Engineer: The target is a bacterial protein containing a PDZ domain. What is its site like?

Analyst: It combines helix, strand and loop surfaces, with tyrosines and methionines alongside basic side chains. All the structures and binding outcomes here come from prediction, and none is measured.

Engineer: The target sequence is: MAIAVDKLSAKPEFTKIVAQSNEGKSMGSVKVYVGTIPDYSYSGSGMKISGVKEGGPAEKGGLKAEDIIIKFGENEVKDIYGYMYAMSGYKPGDEVVVIVLRNNEEVPLNITLGSR

The starting design, an 85-residue helical minibinder, is: SNSSAAEIDEEEAWDDFQDSFLRELEEEEEERRRRGGRGELSEEERKEIFEAVAERWKKIFEAIKRLIEEAKRRRRRRRKKRASS

The two are predicted to dock like this:
């Protein structure tokens, strides 16, 4: 509660808080990495991406800007939280089929998940 | 002011949000495993934890969206101003 109030102060300090959380210290756990960049303004079903990280799993798997992720493995993706929930069920090195909407067609893509 | 330094790096903001969210999720899952003894969390427990973390982070995510949209509007206004229409 107090943390949320501090983070809602309308200053560029949010960037500093988030950067400090990424100080590179060991987290003690390995998390799945895909390398997607969400389109924050998209409000439809699925998770639309505005791009992919250079050299990351998403780029290597063929994800492209403007794709709308609708399925991640066996999980349907209806929003960004559904996407993050689906990722939490996998491990680095897993191969997963991600289905996107691209030009109004469902396109299956094979993604080899990385680690953070 | 540093007007050029006020731009938000959308990729970095998303990376940082995702990393912080997943870290908190992992910490909450670990805490639940500790209290409940050892073993794996049930699907219901994992979903419950996820929803609680997601609820706490929704306000932060909405704040990120507002900052990005505000930065985009400020960019458009600066372009119009320089064009001297």
């Amino acid at each position: 509660m107090a943390i949320a109030v501090d983070k809602l102060s309308a200053k560029p300090e949010f960037t500093k808080i988030v950067a400090q959380s990424n100080e590179g210290k060991s987290m003690g756990s390995v998390k799945v990495y895909v390398g997607t960049i969400p389109d924050y303004s998209y409000s439809g079903s699925g998770m639309k991406i505005s791009g992919v990280k250079e050299g990351g799993p998403a780029e290597k798997g063929g994800l492209k800007a403007e794709d709308i992720i609708i399925k991640f493995g066996e999980n349907e993706v209806k929003d960004i939280y559904g996407y993050m929930y689906a990722m939490s069920g996998y491990k680095p090195g897993d191969e997963v089929v991600v289905i996107v909407l691209r030009n109004n067609e469902e396109v299956p893509l094979n993604i080899t998940l990385g680690s953070r | 002011s540093n007007s050029s330094a006020a731009e938000i790096d959308e990729e970095e903001a998303w990376d940082d949000f995702q990393d912080s969210f997943l870290r908190e999720l992992e910490e909450e899952e670990e805490e639940r495993r500790r209290r409940g003894g050892r073993g794996e969390l049930s699907e219901e427990e994992r979903k419950e934890i996820f929803e609680a973390v997601a609820e706490r982070w929704k306000k932060i995510f909405e704040a990120i969206k507002r900052l990005i949209e505000e930065a985009k509007r400020r960019r458009r206004r600066r372009r119009k101003k320089r064009a001297s229409s």

What does Glu11Asp do in the binder's first helix?

Analyst: Glu11 rests against target Ile37. Shortening it is computed to be neutral. Asp11 keeps that contact, so the extra length seems unnecessary, although the binder shifts and two contacts elsewhere lapse. The starting design remains the best design so far, and stays so until a mutant beats it.

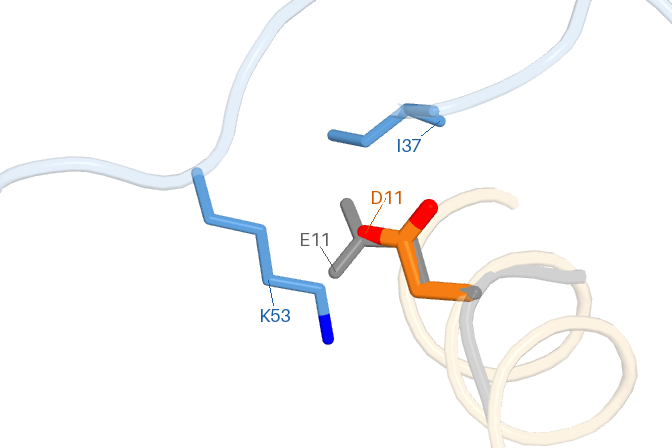
Glu11Asp near target Ile37 and Lys53, with the old side chain gray, the new one orange and target residues blue. Throughout, dashed lines are the polar contacts of just the one model drawn; the description keeps to bonds found in a majority of the models.

Engineer: What about Trp14Val?

Analyst: Trp14 lies against target Pro38, Tyr40, Ile80 and Met84. It hydrogen bonds to the backbone of target Thr36, and its own backbone bonds to Tyr40. The substitution is expected to reduce affinity. The mutant has no reliable placement, probably because valine can neither span that surface nor donate a side-chain hydrogen bond.

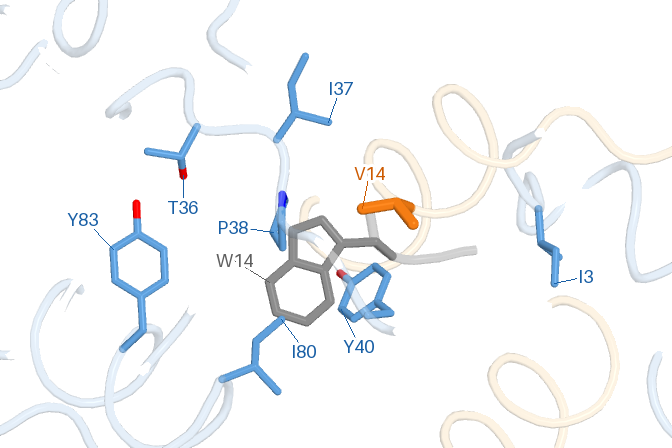
Trp14Val with target Thr36, Pro38, Tyr40 and Ile80.

Engineer: And Ile60Tyr, in the second helix?

Analyst: Ile60 sits against target Phe14. The modelled interaction stays about as strong. Tyrosine only grazes target Ile3, Phe14 and Ile17, suggesting that the ring finds no snug fit. The shifted binder gains a salt bridge from its Asp19 to target Lys31 but loses contacts elsewhere.

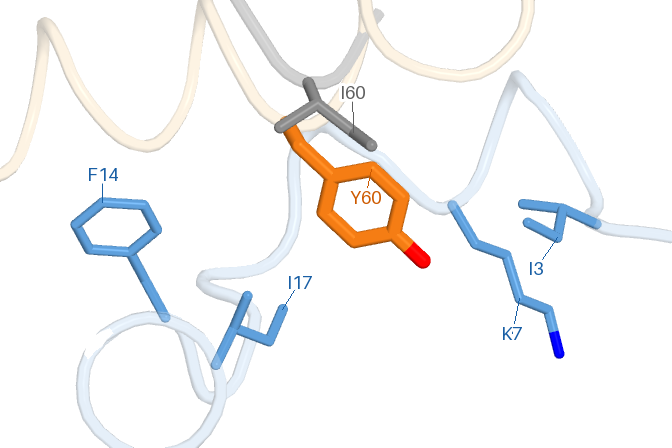
Ile60Tyr near target Ile3, Phe14 and Ile17.

Engineer: How does Trp14Glu + Lys65Ile fare?

Analyst: Both original residues touch target Tyr40, with Trp14 also reaching Thr36, Pro38, Ile80 and Met84. This mutant is a poorer predicted binder, and its docking is uncertain. A carboxylate plausibly suits that largely nonpolar patch badly, though the two substitutions cannot be separated.

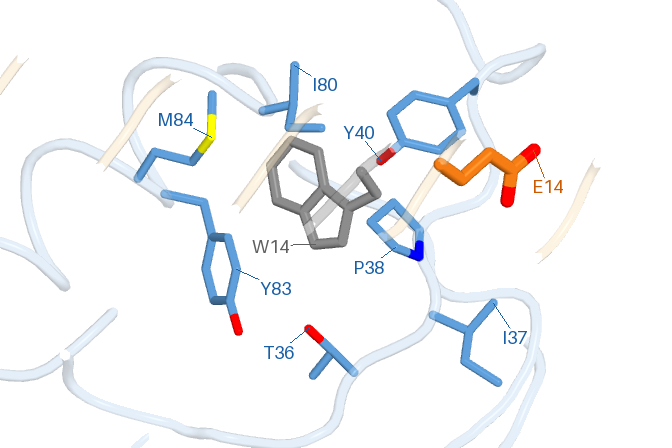
Trp14Glu with target Thr36, Pro38, Tyr40 and Met84.

Engineer: What happens with Ala13Glu + Trp14Tyr?

Analyst: Ala13 brushes target Tyr40, next to the broad footprint of Trp14. The pair is computed to be unfavorable, with no dependable arrangement on the target. Tyrosine is aromatic but may not reproduce the indole's shape and hydrogen bond; the added charge could also contribute.

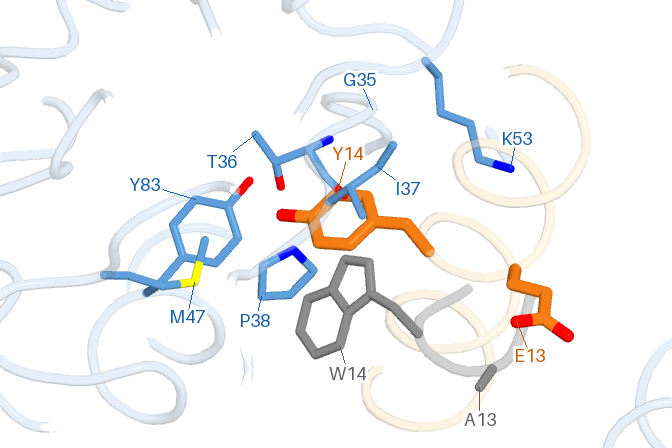
Ala13Glu + Trp14Tyr, laid onto the earlier design's pose, near target Thr36, Pro38 and Tyr83.

Engineer: What does Glu69Ser do?

Analyst: Glu69, in the second helix, makes glancing contact with target Ser41. Predicted affinity is essentially unchanged. The binder moves and serine has no lasting target contact, so the glutamate was probably contributing little.

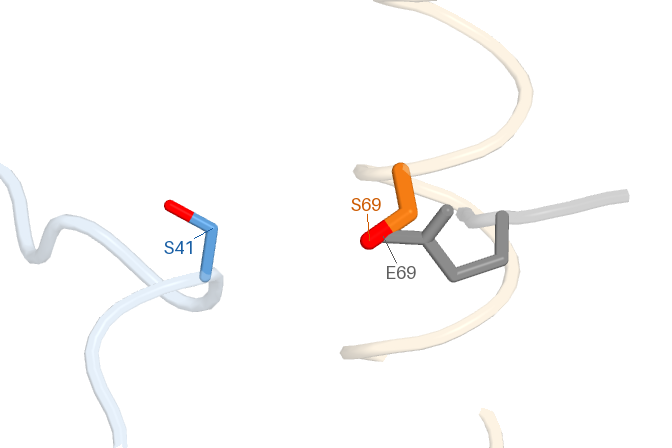
Glu69Ser beside target Ser41.

Engineer: And Ala54Gly?

Analyst: The methyl of Ala54, also in the second helix, meets target Tyr81. Removing it is computed to make little difference. That contact disappears, but as the binder shifts, its Asp15 picks up target Arg116 and its Asp19 meets Lys31, which may compensate.

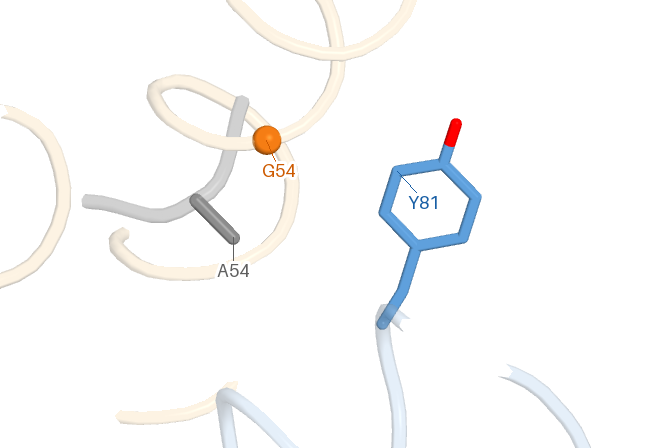
Ala54Gly beside target Tyr81.

Engineer: How about Glu10Phe + Phe50His?

Analyst: Glu10 skims target Tyr40, while Phe50, in the second helix, nestles against target Tyr81, Met84 and Tyr85. The modelled interaction gets weaker, and the binder's position becomes uncertain. A smaller, more polar ring may serve that hydrophobic cluster less well, but Phe10 could share the blame.

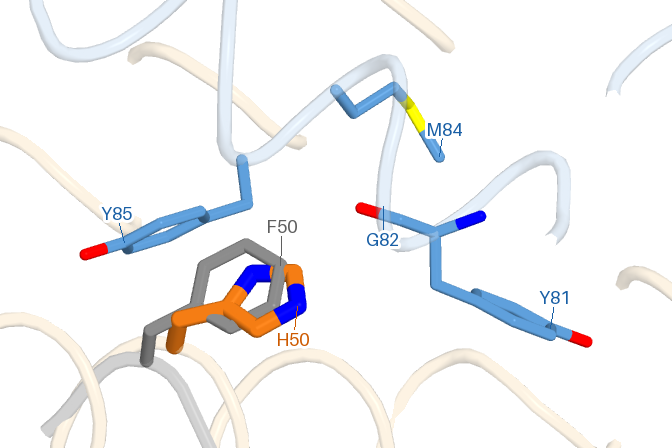
Phe50His with target Tyr81, Met84 and Tyr85.

Engineer: What comes of Ser20Ala?

Analyst: Ser20, in the first helix, has no consistent target contact. The mutant is a comparable predicted binder. Alanine makes none either, and although it generally favors helices, no benefit shows. In the shifted complex, binder Trp14 loses target Tyr40 and binder Asp19 meets target Lys31.

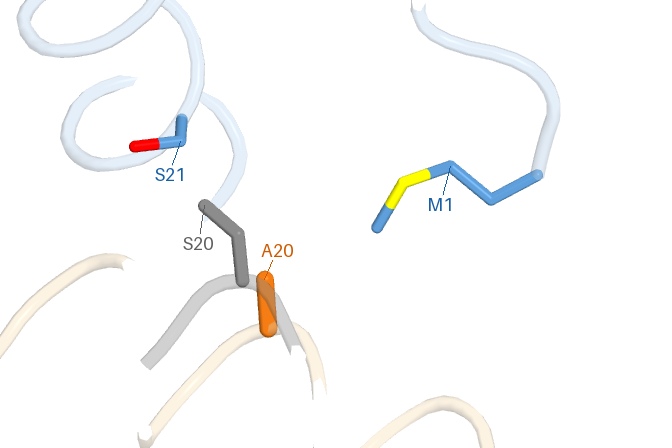
Ser20Ala near target Met1 and Ser21.

Engineer: And Trp14Gln?

Analyst: This replaces the ring that bonds to target Thr36 and covers Pro38, Ile80 and Met84. Affinity is expected to fall, and no trustworthy complex emerges. Glutamine can donate a hydrogen bond, so that ability alone seems insufficient. The large, flat indole is what all the replacements here lack.

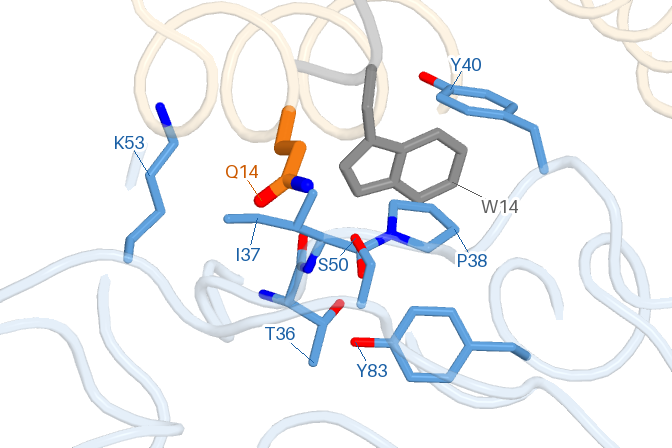
Trp14Gln, laid onto the earlier design's pose, near target Thr36, Pro38 and Tyr40.

Engineer: What does Lys59Ala do?

Analyst: Lys59, in the second helix, does not engage the target steadily. The substitution is computed to be neutral, likely because alanine also stays clear. The salt bridge from binder Asp19 to target Arg116 disappears without an evident cost.

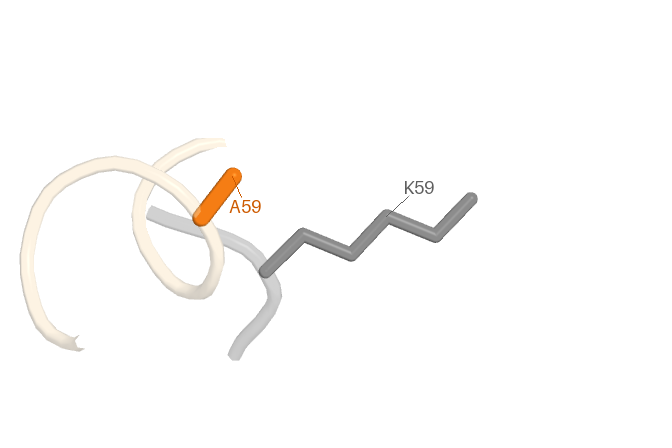
Lys59Ala, with no target residue close enough to be drawn.

Engineer: What about Asp16His + Glu43Trp?

Analyst: Asp16, in the first helix, has no regular target partner, and Glu43, in the second, just reaches target Tyr85. Together the substitutions give a poorer predicted binder with no well-defined docking. Those sparse original contacts do not explain the loss.

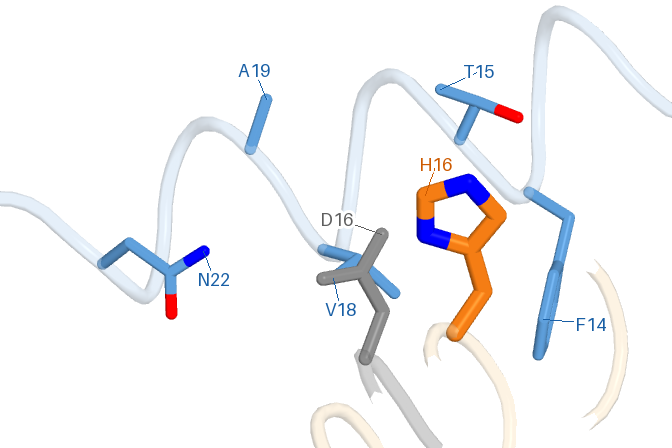
Asp16His near target Phe14, Val18 and Asn22.

Engineer: And Asp16Glu by itself?

Analyst: Again the starting point is an aspartate without a stable target contact. The modelled interaction holds level. Glutamate keeps the charge and finds no partner either, as might be expected of a conservative change outside the interface.

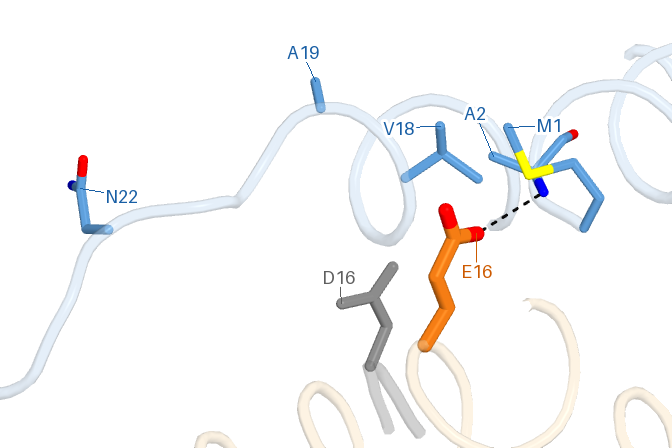
Asp16Glu near target Val18, Ala19 and Asn22.

Engineer: How does Phe21Lys fare?

Analyst: Phe21, in the first helix, leans on target Tyr81 and Met84. The substitution is expected to leave affinity about the same. Lysine keeps Met84, probably through its aliphatic stem, but loses Tyr81. The binder shifts, and gains such as a hydrogen bond from its Asp15 to target Tyr33 may offset that and contacts lost by its Trp14.

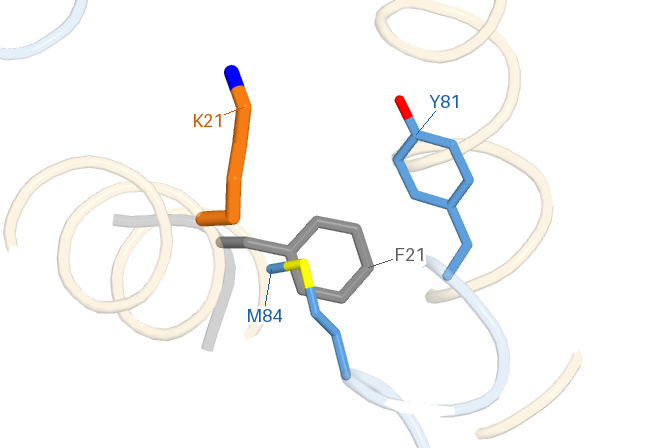
Phe21Lys with target Tyr81 and Met84.

Engineer: What of Glu10Val + Phe50Lys?

Analyst: Glu10 lightly touches target Tyr40, and Phe50 contacts target Tyr81, Met84 and Tyr85. This combination is computed to be unfavorable, leaving the binding arrangement unresolved. Losing the phenyl ring is a plausible cause, as with histidine, but both mutants also put a hydrophobic residue at position 10.

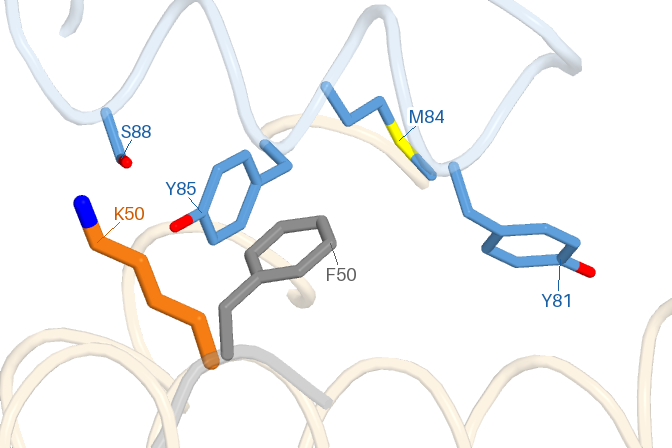
Phe50Lys with target Tyr81, Met84, Tyr85 and Ser88.

Engineer: And Asp16Gly?

Analyst: This removes a side chain that holds nothing on the target. The result is a similar predicted binder. After a shift, glycine comes just within reach of target Ile17 and Ser21. Position 16 appears tolerant, which casts some suspicion on Glu43Trp in the earlier pair, though histidine is never tried alone.

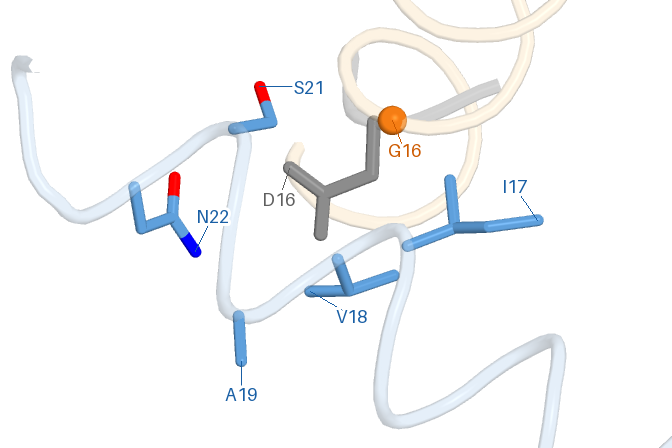
Asp16Gly near target Ile17 and Ser21.

Engineer: What does Glu69Leu do?

Analyst: Glu69 has only its faint contact with target Ser41. With leucine, the modelled interaction gets stronger. Leu69 settles against Ser41, and the shifted binder brings its Asp15 against target Arg116, while Trp14 loses some contact with target Tyr40. Since serine made no difference, the gain likely comes from nonpolar bulk rather than simply removing charge. This becomes the best design so far.

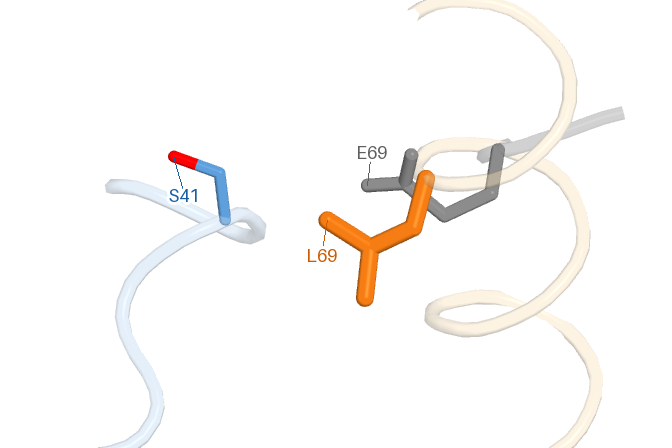
Glu69Leu beside target Ser41.

Engineer: On that background, what about Asp19Ile + Ile68Val?

Analyst: Asp19, in the first helix, forms a salt bridge with target Arg116, and Ile68, in the second, touches target Tyr40. The pair is expected to enhance affinity. Ile19 lies against Arg116, perhaps along its aliphatic portion, and Val68 retains Tyr40. The binder shifts, its Leu22 and Glu26 reaching target Val30 and Met27, while its Asp15 loses Lys53 and Arg116. Nonpolar contact may outweigh the salt bridges, but neither substitution can take the credit alone. Both join Leu69 in the best design so far.

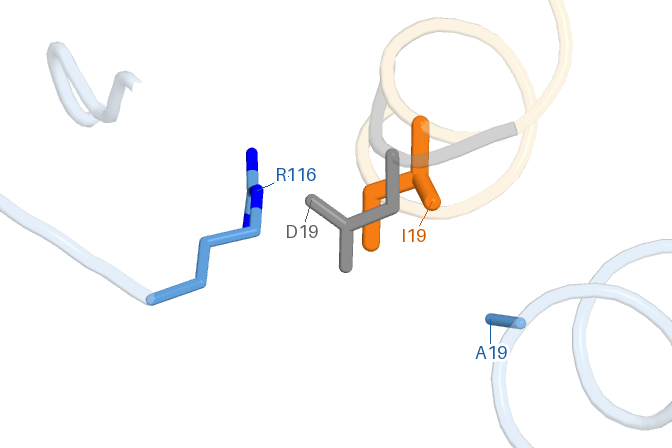
Asp19Ile with target Ala19 and Arg116.

Engineer: And adding Phe61Trp?

Analyst: Phe61, in the second helix, contacts target Tyr40 and Ile80. The mutant is a better predicted binder, so tryptophan is kept. It holds both partners, probably covering them more fully with its larger ring. As the binder adjusts, its Glu10 meets Tyr40, the backbone of Trp14 hydrogen bonds to Tyr40, and its Gln18 bonds to target Arg116, while the Met27 contact goes.

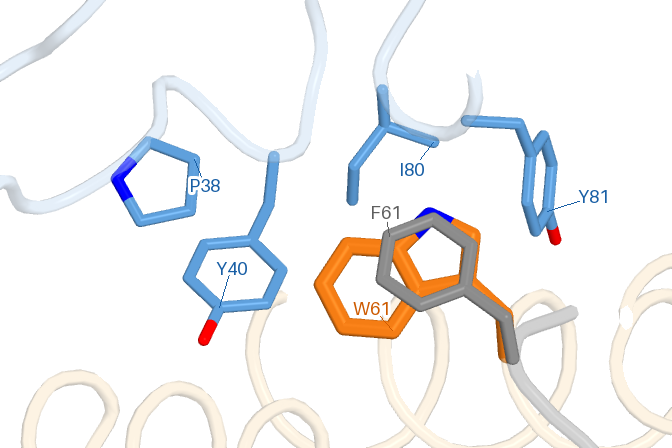
Phe61Trp with target Pro38, Tyr40, Ile80 and Tyr81.

Engineer: Which design comes out best overall?

Analyst: The one carrying Asp19Ile + Phe61Trp + Ile68Val + Glu69Leu. It is a far better predicted binder than the starting design, with a confidently modelled interface.

Its sequence is: SNSSAAEIDEEEAWDDFQISFLRELEEEEEERRRRGGRGELSEEERKEIFEAVAERWKKIWEAIKRLVLEAKRRRRRRRKKRASS

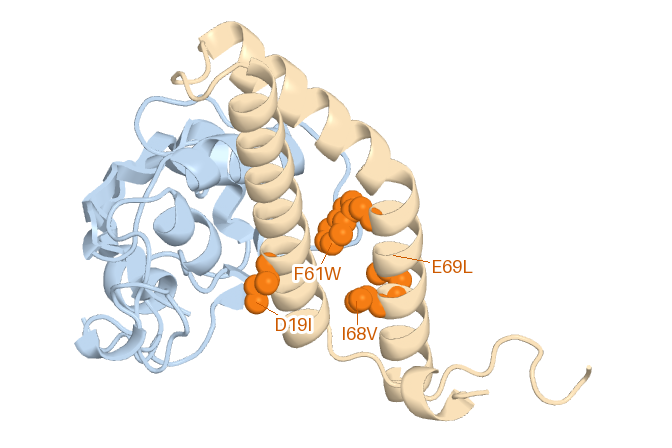
The whole final complex, with the target pale blue, the binder pale orange and side chains that differ from the start as orange spheres.

Engineer: So what does this target want from a binder?

Analyst: The predictions favor tryptophan at binder position 14, hydrogen bonding to target Thr36 and fitting against Pro38, Met47, Ile80 and Tyr83. They also favor nonpolar coverage of the target loop at Tyr40 and Ser41: a large aromatic at binder position 61 and leucine at 69, with Val68 alongside.

The target's helical patch of Tyr81, Met84 and Tyr85 is covered by binder Phe17, Phe21 and Phe50. Position 21 accepts lysine, whereas Phe50 looks worth keeping, on evidence from paired substitutions only. Around the edges, binder Glu11 pairs with target Lys53, binder Arg46 bonds to target Tyr85 and Ser88, and binder Asp15, Gln18 and Ile19 surround target Arg116, so position 19 need not be acidic.

The predictions argue against replacing Trp14, and against combining a polar residue at 50 with a hydrophobic one at 10. Single substitutions at binder positions with no steady target contact, such as 16, 20 and 59, offer little predicted gain.